Interviewer: What chemical problem does this site on the DUF6429 domain-containing protein pose?

Designer: Its strands present leucine, methionine and tyrosine side chains among charged residues and polar loops. A binder has to cover the greasy parts while leaving the polar groups either a partner or access to water.

Interviewer: The target sequence, possibly one domain of the protein, is: MNNDLREKVKELTLILLYLTSWEEELLDMKYRRSWKGYDFGILDELADDDLISSGHRSKSVAITDAGINKAKVLLKKYEIEVN

The starting nanobody is: QVQLVESGGGLVQAGGSLRLSCAASGNISSIRVMGWYRQTPGSQRELVATIGILGGRAAGNTNYVDSVKGRFTISGDNAKNTVYLQMSSLKPEDTAVYYCNLEQRNLGSGSTYDYWGQGTQVTVSS

Modelled complex:
Amino acid sequence: MNNDLREKVKELTLILLYLTSWEEELLDMKYRRSWKGYDFGILDELADDDLISSGHRSKSVAITDAGINKAKVLLKKYEIEVN
Amino acid sequence: QVQLVESGGGLVQAGGSLRLSCAASGNISSIRVMGWYRQTPGSQRELVATIGILGGRAAGNTNYVDSVKGRFTISGDNAKNTVYLQMSSLKPEDTAVYYCNLEQRNLGSGSTYDYWGQGTQVTVSS
Repeated sequence: MNNDLREKVKELTLILLYLTSWEEELLDMKYRRSWKGYDFGILDELADDDLISSGHRSKSVAITDAGINKAKVLLKKYEIEVN
Repeated sequence: QVQLVESGGGLVQAGGSLRLSCAASGNISSIRVMGWYRQTPGSQRELVATIGILGGRAAGNTNYVDSVKGRFTISGDNAKNTVYLQMSSLKPEDTAVYYCNLEQRNLGSGSTYDYWGQGTQVTVSS
């Protein structure tokens, strides 16, 4: 997979994580989680970029504030309307 | 386990300032809420301020009790797993034992865990 295609896969993966996410709450903090249903190498890169956060042996990730903001920008880039 | 080490309490005159610190160590989750509670004898602990932390950033989901809004500021330094409470325009009614709290979600187990510091005395003289 070339670098340009890999970057598109990372972008689309973040979009999918966001679109399939659910909301949880810890005290007054609301945050979104999503299942690890994608390539672990891609997920590791998204985590390295602080777009998601993953726990040891967790089946899910949390999407960071930066990850949420990036996903919304990417939805516009890929012309995906959500309401 | 998680350990919380508090510092910065003491005696201060009304109108003065103090900065409380709470350093967390041990098995810290990326999903956590840290904050400060205070207690006077014979009363329940009262929430003072909290900050939500998600991932590598101090997220800034802050909450304050009404009586401290505009006077107290909670902030975080995620590189040090530390939160601060900057207390300004202190009043005698702010006198209390201040406790650091960390509540976190373990992503693997899904369980929520709750940790407390030893408490630090803040005394505001009139």

What kind of evidence is there?

Designer: Every structure and binding outcome here is computed rather than measured. Numbering runs sequentially along each chain, not by an antibody scheme. Each variant is built on the best design so far, the reference, and compared with it.

Interviewer: In what direction, if any, would G55A with R105F move binding?

Designer: Downward, in the prediction, so the reference stands. R105 in CDR3 has a salt bridge to target E24 and hydrogen bonds to target Y31 and the E25 backbone, which a phenyl ring cannot reproduce. G55 in CDR2 only grazes the target. The variant cannot be placed reliably, and either edit could be responsible.

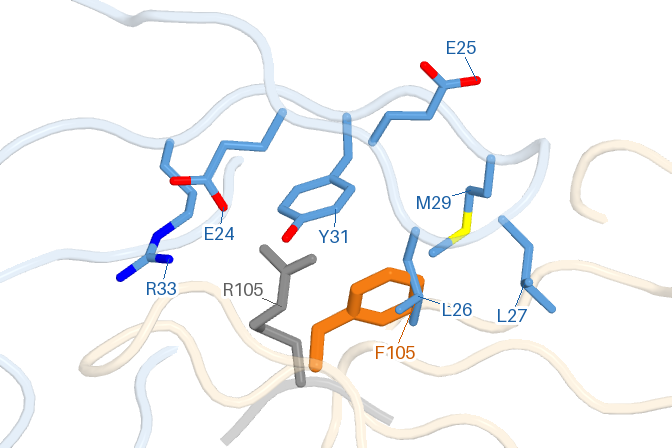
R105F laid onto the earlier pose near target E24, E25 and Y31, with the old side chain gray, the new one orange and target residues blue. In every panel, a dashed line is a polar contact in that particular model; the text follows the consensus of the predictions, so the two can differ.

Interviewer: Does the variant with T50K and G52L lose affinity?

Designer: No, it gains predicted affinity and becomes the reference. These CDR2 positions start with little contact. Now K50 hydrogen-bonds to the backbone of target L27 and lies against M29, while L52 covers target M29 and Y31. Both plausibly fill unused space. Elsewhere, binder G55 gains a backbone hydrogen bond to target S53, while binder N63 and L107 lose their hydrogen bonds.

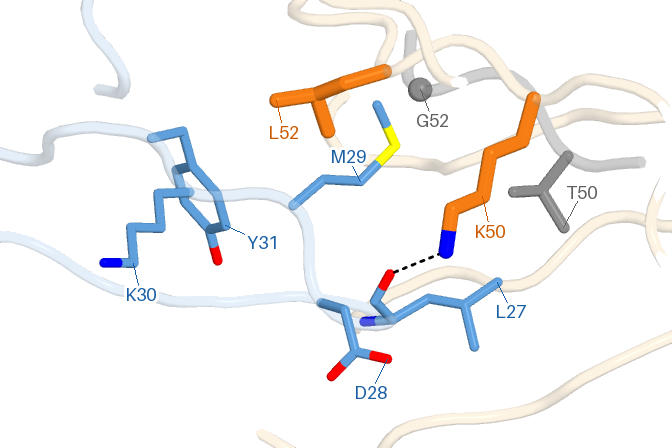
T50K and G52L beside target L27, M29 and Y31.

Interviewer: Do S30H and Y113E weaken or strengthen the grip?

Designer: They strengthen the modelled grip, and both carry forward. H30 in CDR1 keeps serine's hydrogen bond to target S53, then reaches further to rest on target S54 and G55 and bond to the latter's backbone. Position 113 in CDR3 has no lasting contact either way, so histidine is the likelier contributor, though it is not isolated.

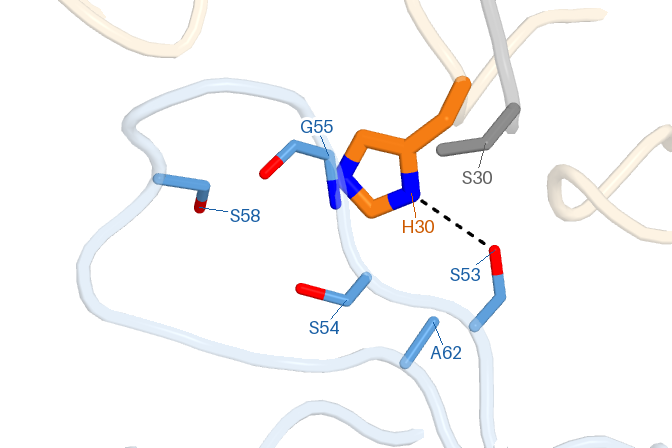
S30H beside target S53, S54 and G55.

Interviewer: In which direction does R57S push binding?

Designer: Nowhere; predicted binding stays about level, and R57 remains. In this reference, the CDR2 arginine hydrogen-bonds to the backbone of target D48, whereas serine bonds to target D50. One polar contact appears to substitute for another.

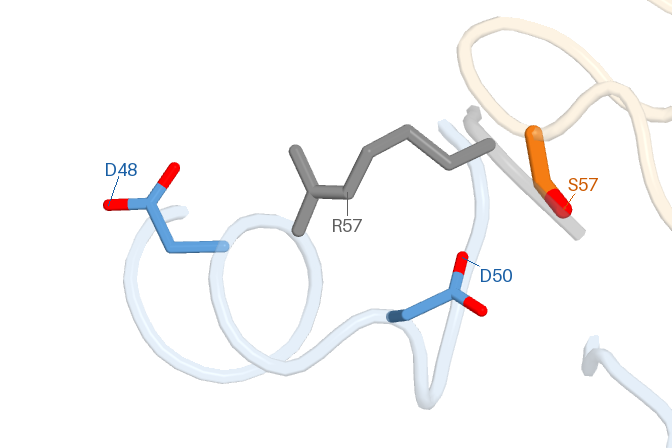
R57S near target D48 and D50.

Interviewer: How would H30F with L54Y change engagement?

Designer: Computed engagement is essentially unchanged, so neither is kept. F30 lies along the target's S53 to G55 loop and S58, without histidine's hydrogen bonds. In CDR2, L54 touches target A62 and makes a backbone bond to S53, while Y54 contacts target Y31, A62 and T64. Added packing may offset lost hydrogen bonding.

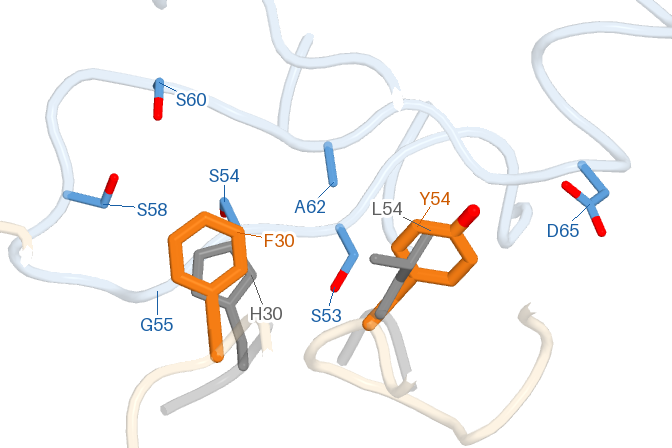
H30F and L54Y near target S53, S54, G55 and A62.

Interviewer: Following I31F and R105N, how does the binder compare with the reference?

Designer: It is predicted to bind worse, and is dropped. I31 in CDR1 sits against target Y31, R33 and A62, and R105 pairs with target E24. Their replacements only brush the target's leucines, and the binder shifts, pulling H30 off target S54 and G55. The ring may be too bulky, the asparagine too short, or both.

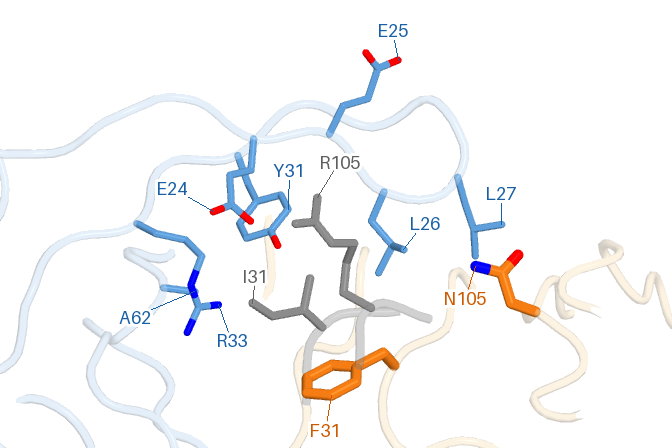
I31F and R105N with target E24, L26, Y31 and A62.

Interviewer: Which way, if any, would L52E and A58R move binding?

Designer: Sharply downward in the prediction, so the reference holds. No reliable pose emerges. Glutamate puts a charge where L52 covers target M29 and Y31, and burying it would presumably be costly. A58 in CDR2 has no stable contact, but an arginine there may share the blame.

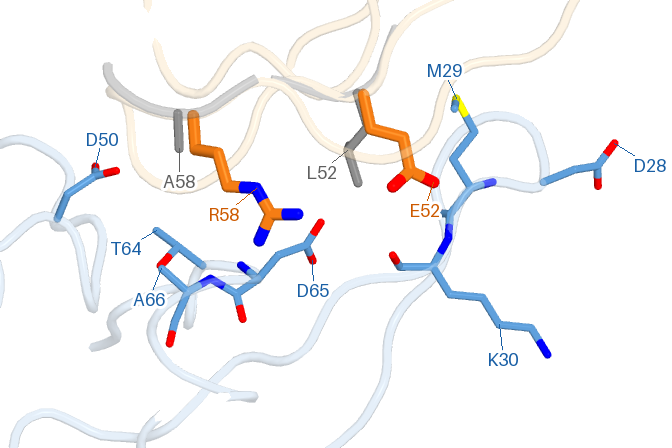
L52E and A58R laid onto the earlier pose near target M29, K30, D50 and D65.

Interviewer: Does the V33M and I51L variant lose affinity?

Designer: Yes, the predicted loss is large, and neither edit stays. V33 in CDR1 nestles against target L26, L27 and M29, while I51 in CDR2 just skims that methionine. The variant has no dependable pose to inspect. Both edits preserve hydrophobic character, which suggests that shape matters here too.

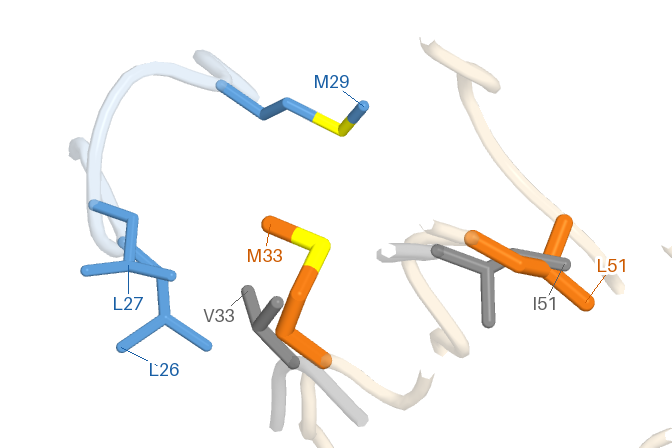
V33M and I51L with target L26, L27 and M29.

Interviewer: Is the grip weaker or stronger with H30N and R105F?

Designer: Weaker, as modelled, so both are discarded. N30 loses histidine's hold on the target's S53 loop, and F105 trades the salt bridge to target E24 for a glancing touch on L27. The binder also moves, taking I31 away from target Y31, R33 and A62. The two edits' effects cannot be separated.

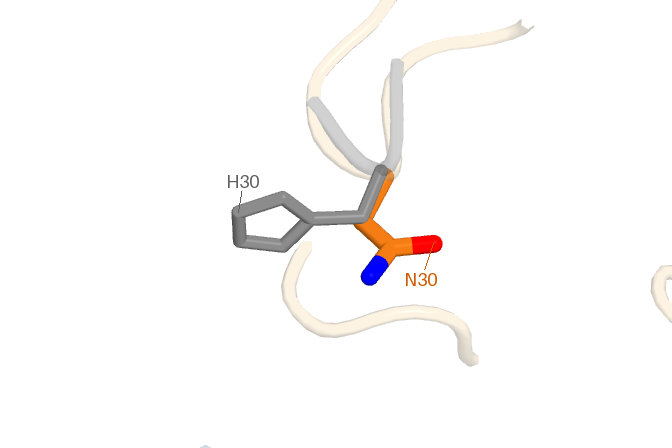
H30N with the old binder laid onto the new pose and no target residue near enough to draw.

Interviewer: In which direction does E103V push binding?

Designer: Upward, by prediction, giving a new reference. This CDR3 position lies against target L26 and L27 before and after, so the partners alone do not explain the gain. The likely reason is chemical: a carboxylate gives up water beside leucines for little return, whereas valine suits them.

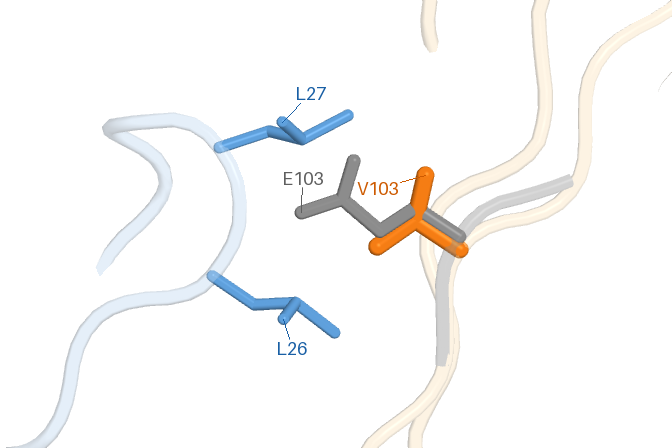
E103V beside target L26 and L27.

Interviewer: How would L54I with G55P change engagement?

Designer: They weaken predicted engagement, and the reference stays. Position 54, now resting on target Y31, adds target A62 as isoleucine, and P55 retains the backbone bond to target S53. However, binder H30 loses its own bond to that serine. Proline's rigidity might disturb the loop, but this pair cannot establish that.

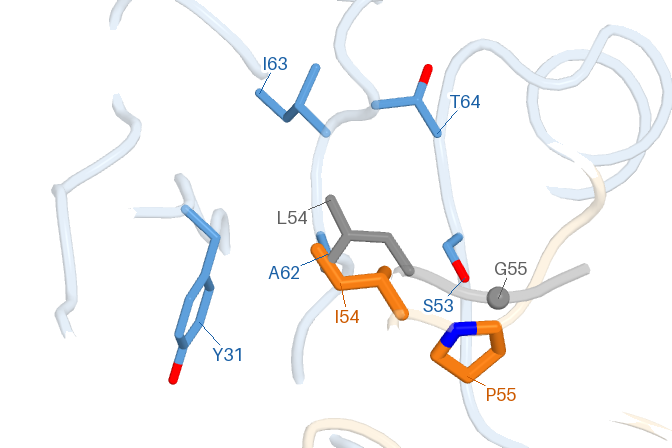
L54I and G55P near target Y31, S53 and A62.

Interviewer: After R32F and L54Y, how does the binder compare?

Designer: It is expected to bind worse than the reference, so neither carries forward. Position 32 in CDR1 scarcely reaches target L26 with either side chain. Y54 leaves target Y31 for S53, A62 and T64, and binder H30 again loses its bond to target S53. Tyrosine may crowd that spot, although the earlier variant pairing it with F30 holds level.

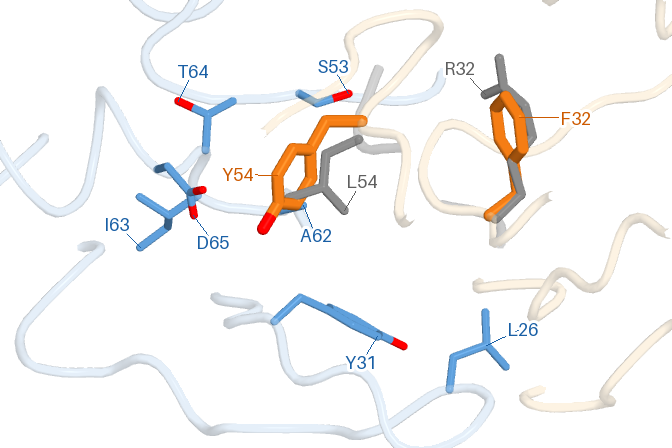
R32F and L54Y near target L26, Y31, S53 and T64.

Interviewer: In what direction would L52R and R105Y move binding?

Designer: Downward, as computed, and both are set aside. R52 keeps contact with target M29 and gains a salt bridge to target D65 and a bond to the K30 backbone, but gives up leucine's packing on target Y31. R105, only grazing target E25 and L26 in this reference, becomes a tyrosine lying on L26. The added contacts apparently do not repay what the pair loses.

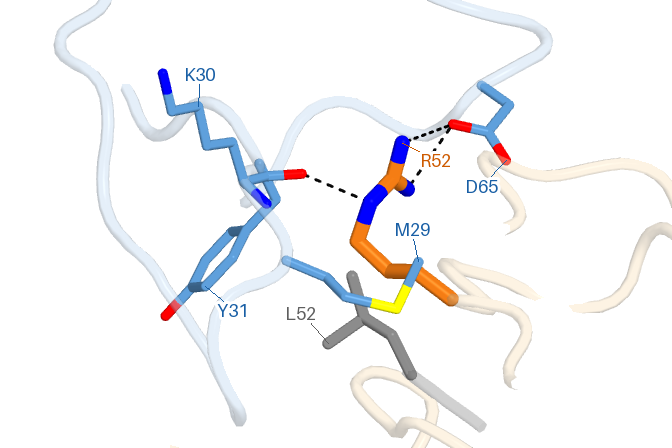
L52R among target M29, K30, Y31 and D65.

Interviewer: Does the variant with L54I and A59G lose affinity?

Designer: No, predicted affinity rises, and it becomes the reference. I54 keeps target Y31 and adds T64, while position 59 in CDR2 goes from no lasting contact to brushing target D65. Better packing or a more flexible loop could explain it. The result also casts suspicion on proline in the earlier L54I pair.

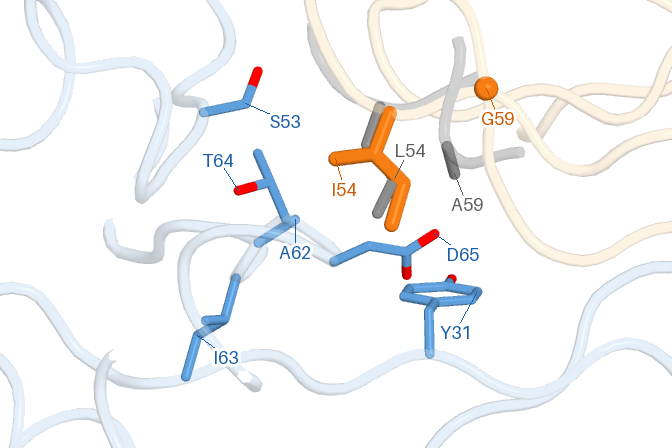
L54I and A59G near target Y31, T64 and D65.

Interviewer: Does R57K weaken or strengthen the grip?

Designer: Neither; the modelled grip is about the same, and arginine stays. Lysine still lies against target D50 but lacks the salt bridge. As with serine, this suggests that the position contributes little through any particular bond.

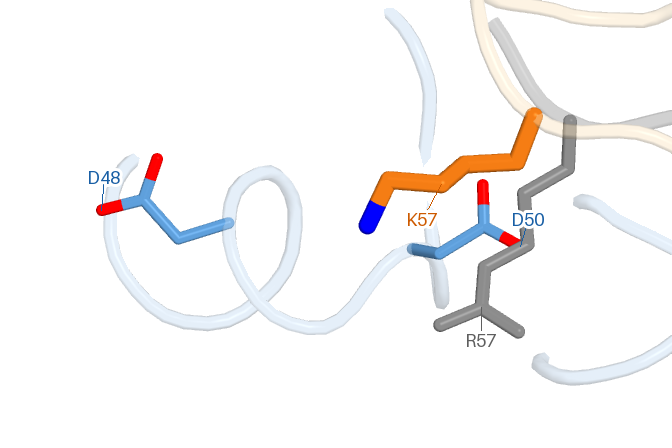
R57K near target D48 and D50.

Interviewer: In which direction does I54T push binding?

Designer: Downward, in the prediction, so isoleucine stays. Threonine keeps target Y31 but exchanges T64 for A62, and binder H30 loses its bond to target S53. Both side chains branch near the backbone, so threonine's smaller size or polar hydroxyl is the probable cost.

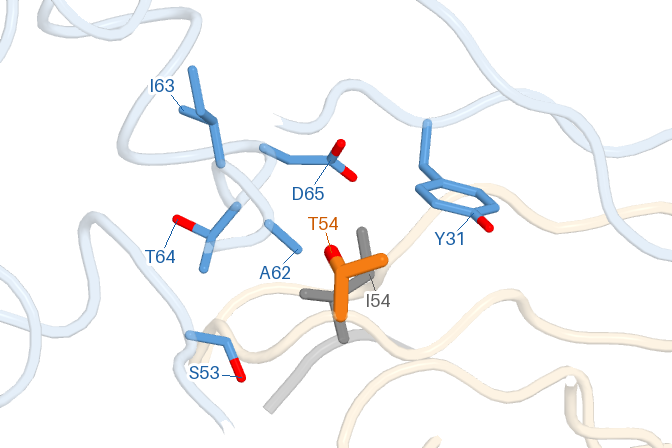
I54T near target Y31, A62 and T64.

Interviewer: Which design is best overall?

Designer: The one carrying S30H, T50K, G52L, L54I, A59G, E103V and Y113E. It is predicted to bind far better than the start, with moderate confidence in its modelled interface.

Its sequence is: QVQLVESGGGLVQAGGSLRLSCAASGNISHIRVMGWYRQTPGSQRELVAKILIIGGRAGGNTNYVDSVKGRFTISGDNAKNTVYLQMSSLKPEDTAVYYCNLVQRNLGSGSTEDYWGQGTQVTVSS

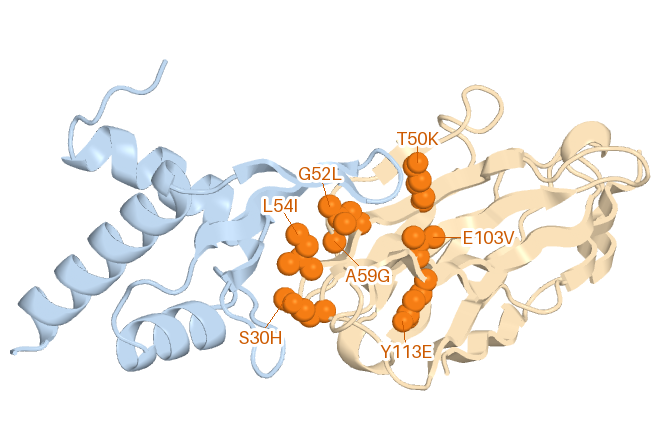
The final complex, with the target pale blue, the binder pale orange and side chains that differ from the start as orange spheres.

Interviewer: What does this target want from a binder?

Designer: The predictions favor aliphatic side chains over its hydrophobic patch: binder V33 and V103 on target L26 and L27, L52 on target M29 and Y31, and I31 and I54 against that same tyrosine. Around them they favor polar groups that reach the target's backbone: binder H30 at target G55, K50 at target L27 and probably R105 at target E25. Every variant replacing R105 fares worse, though each carries another edit. Binder position 57 tolerates serine or lysine.

They disfavor glutamate at binder position 103 and threonine at 54. On the weaker evidence of paired edits, they also argue against charge at 52, larger side chains at 31 and 33, and replacing the binder's glycine at 55.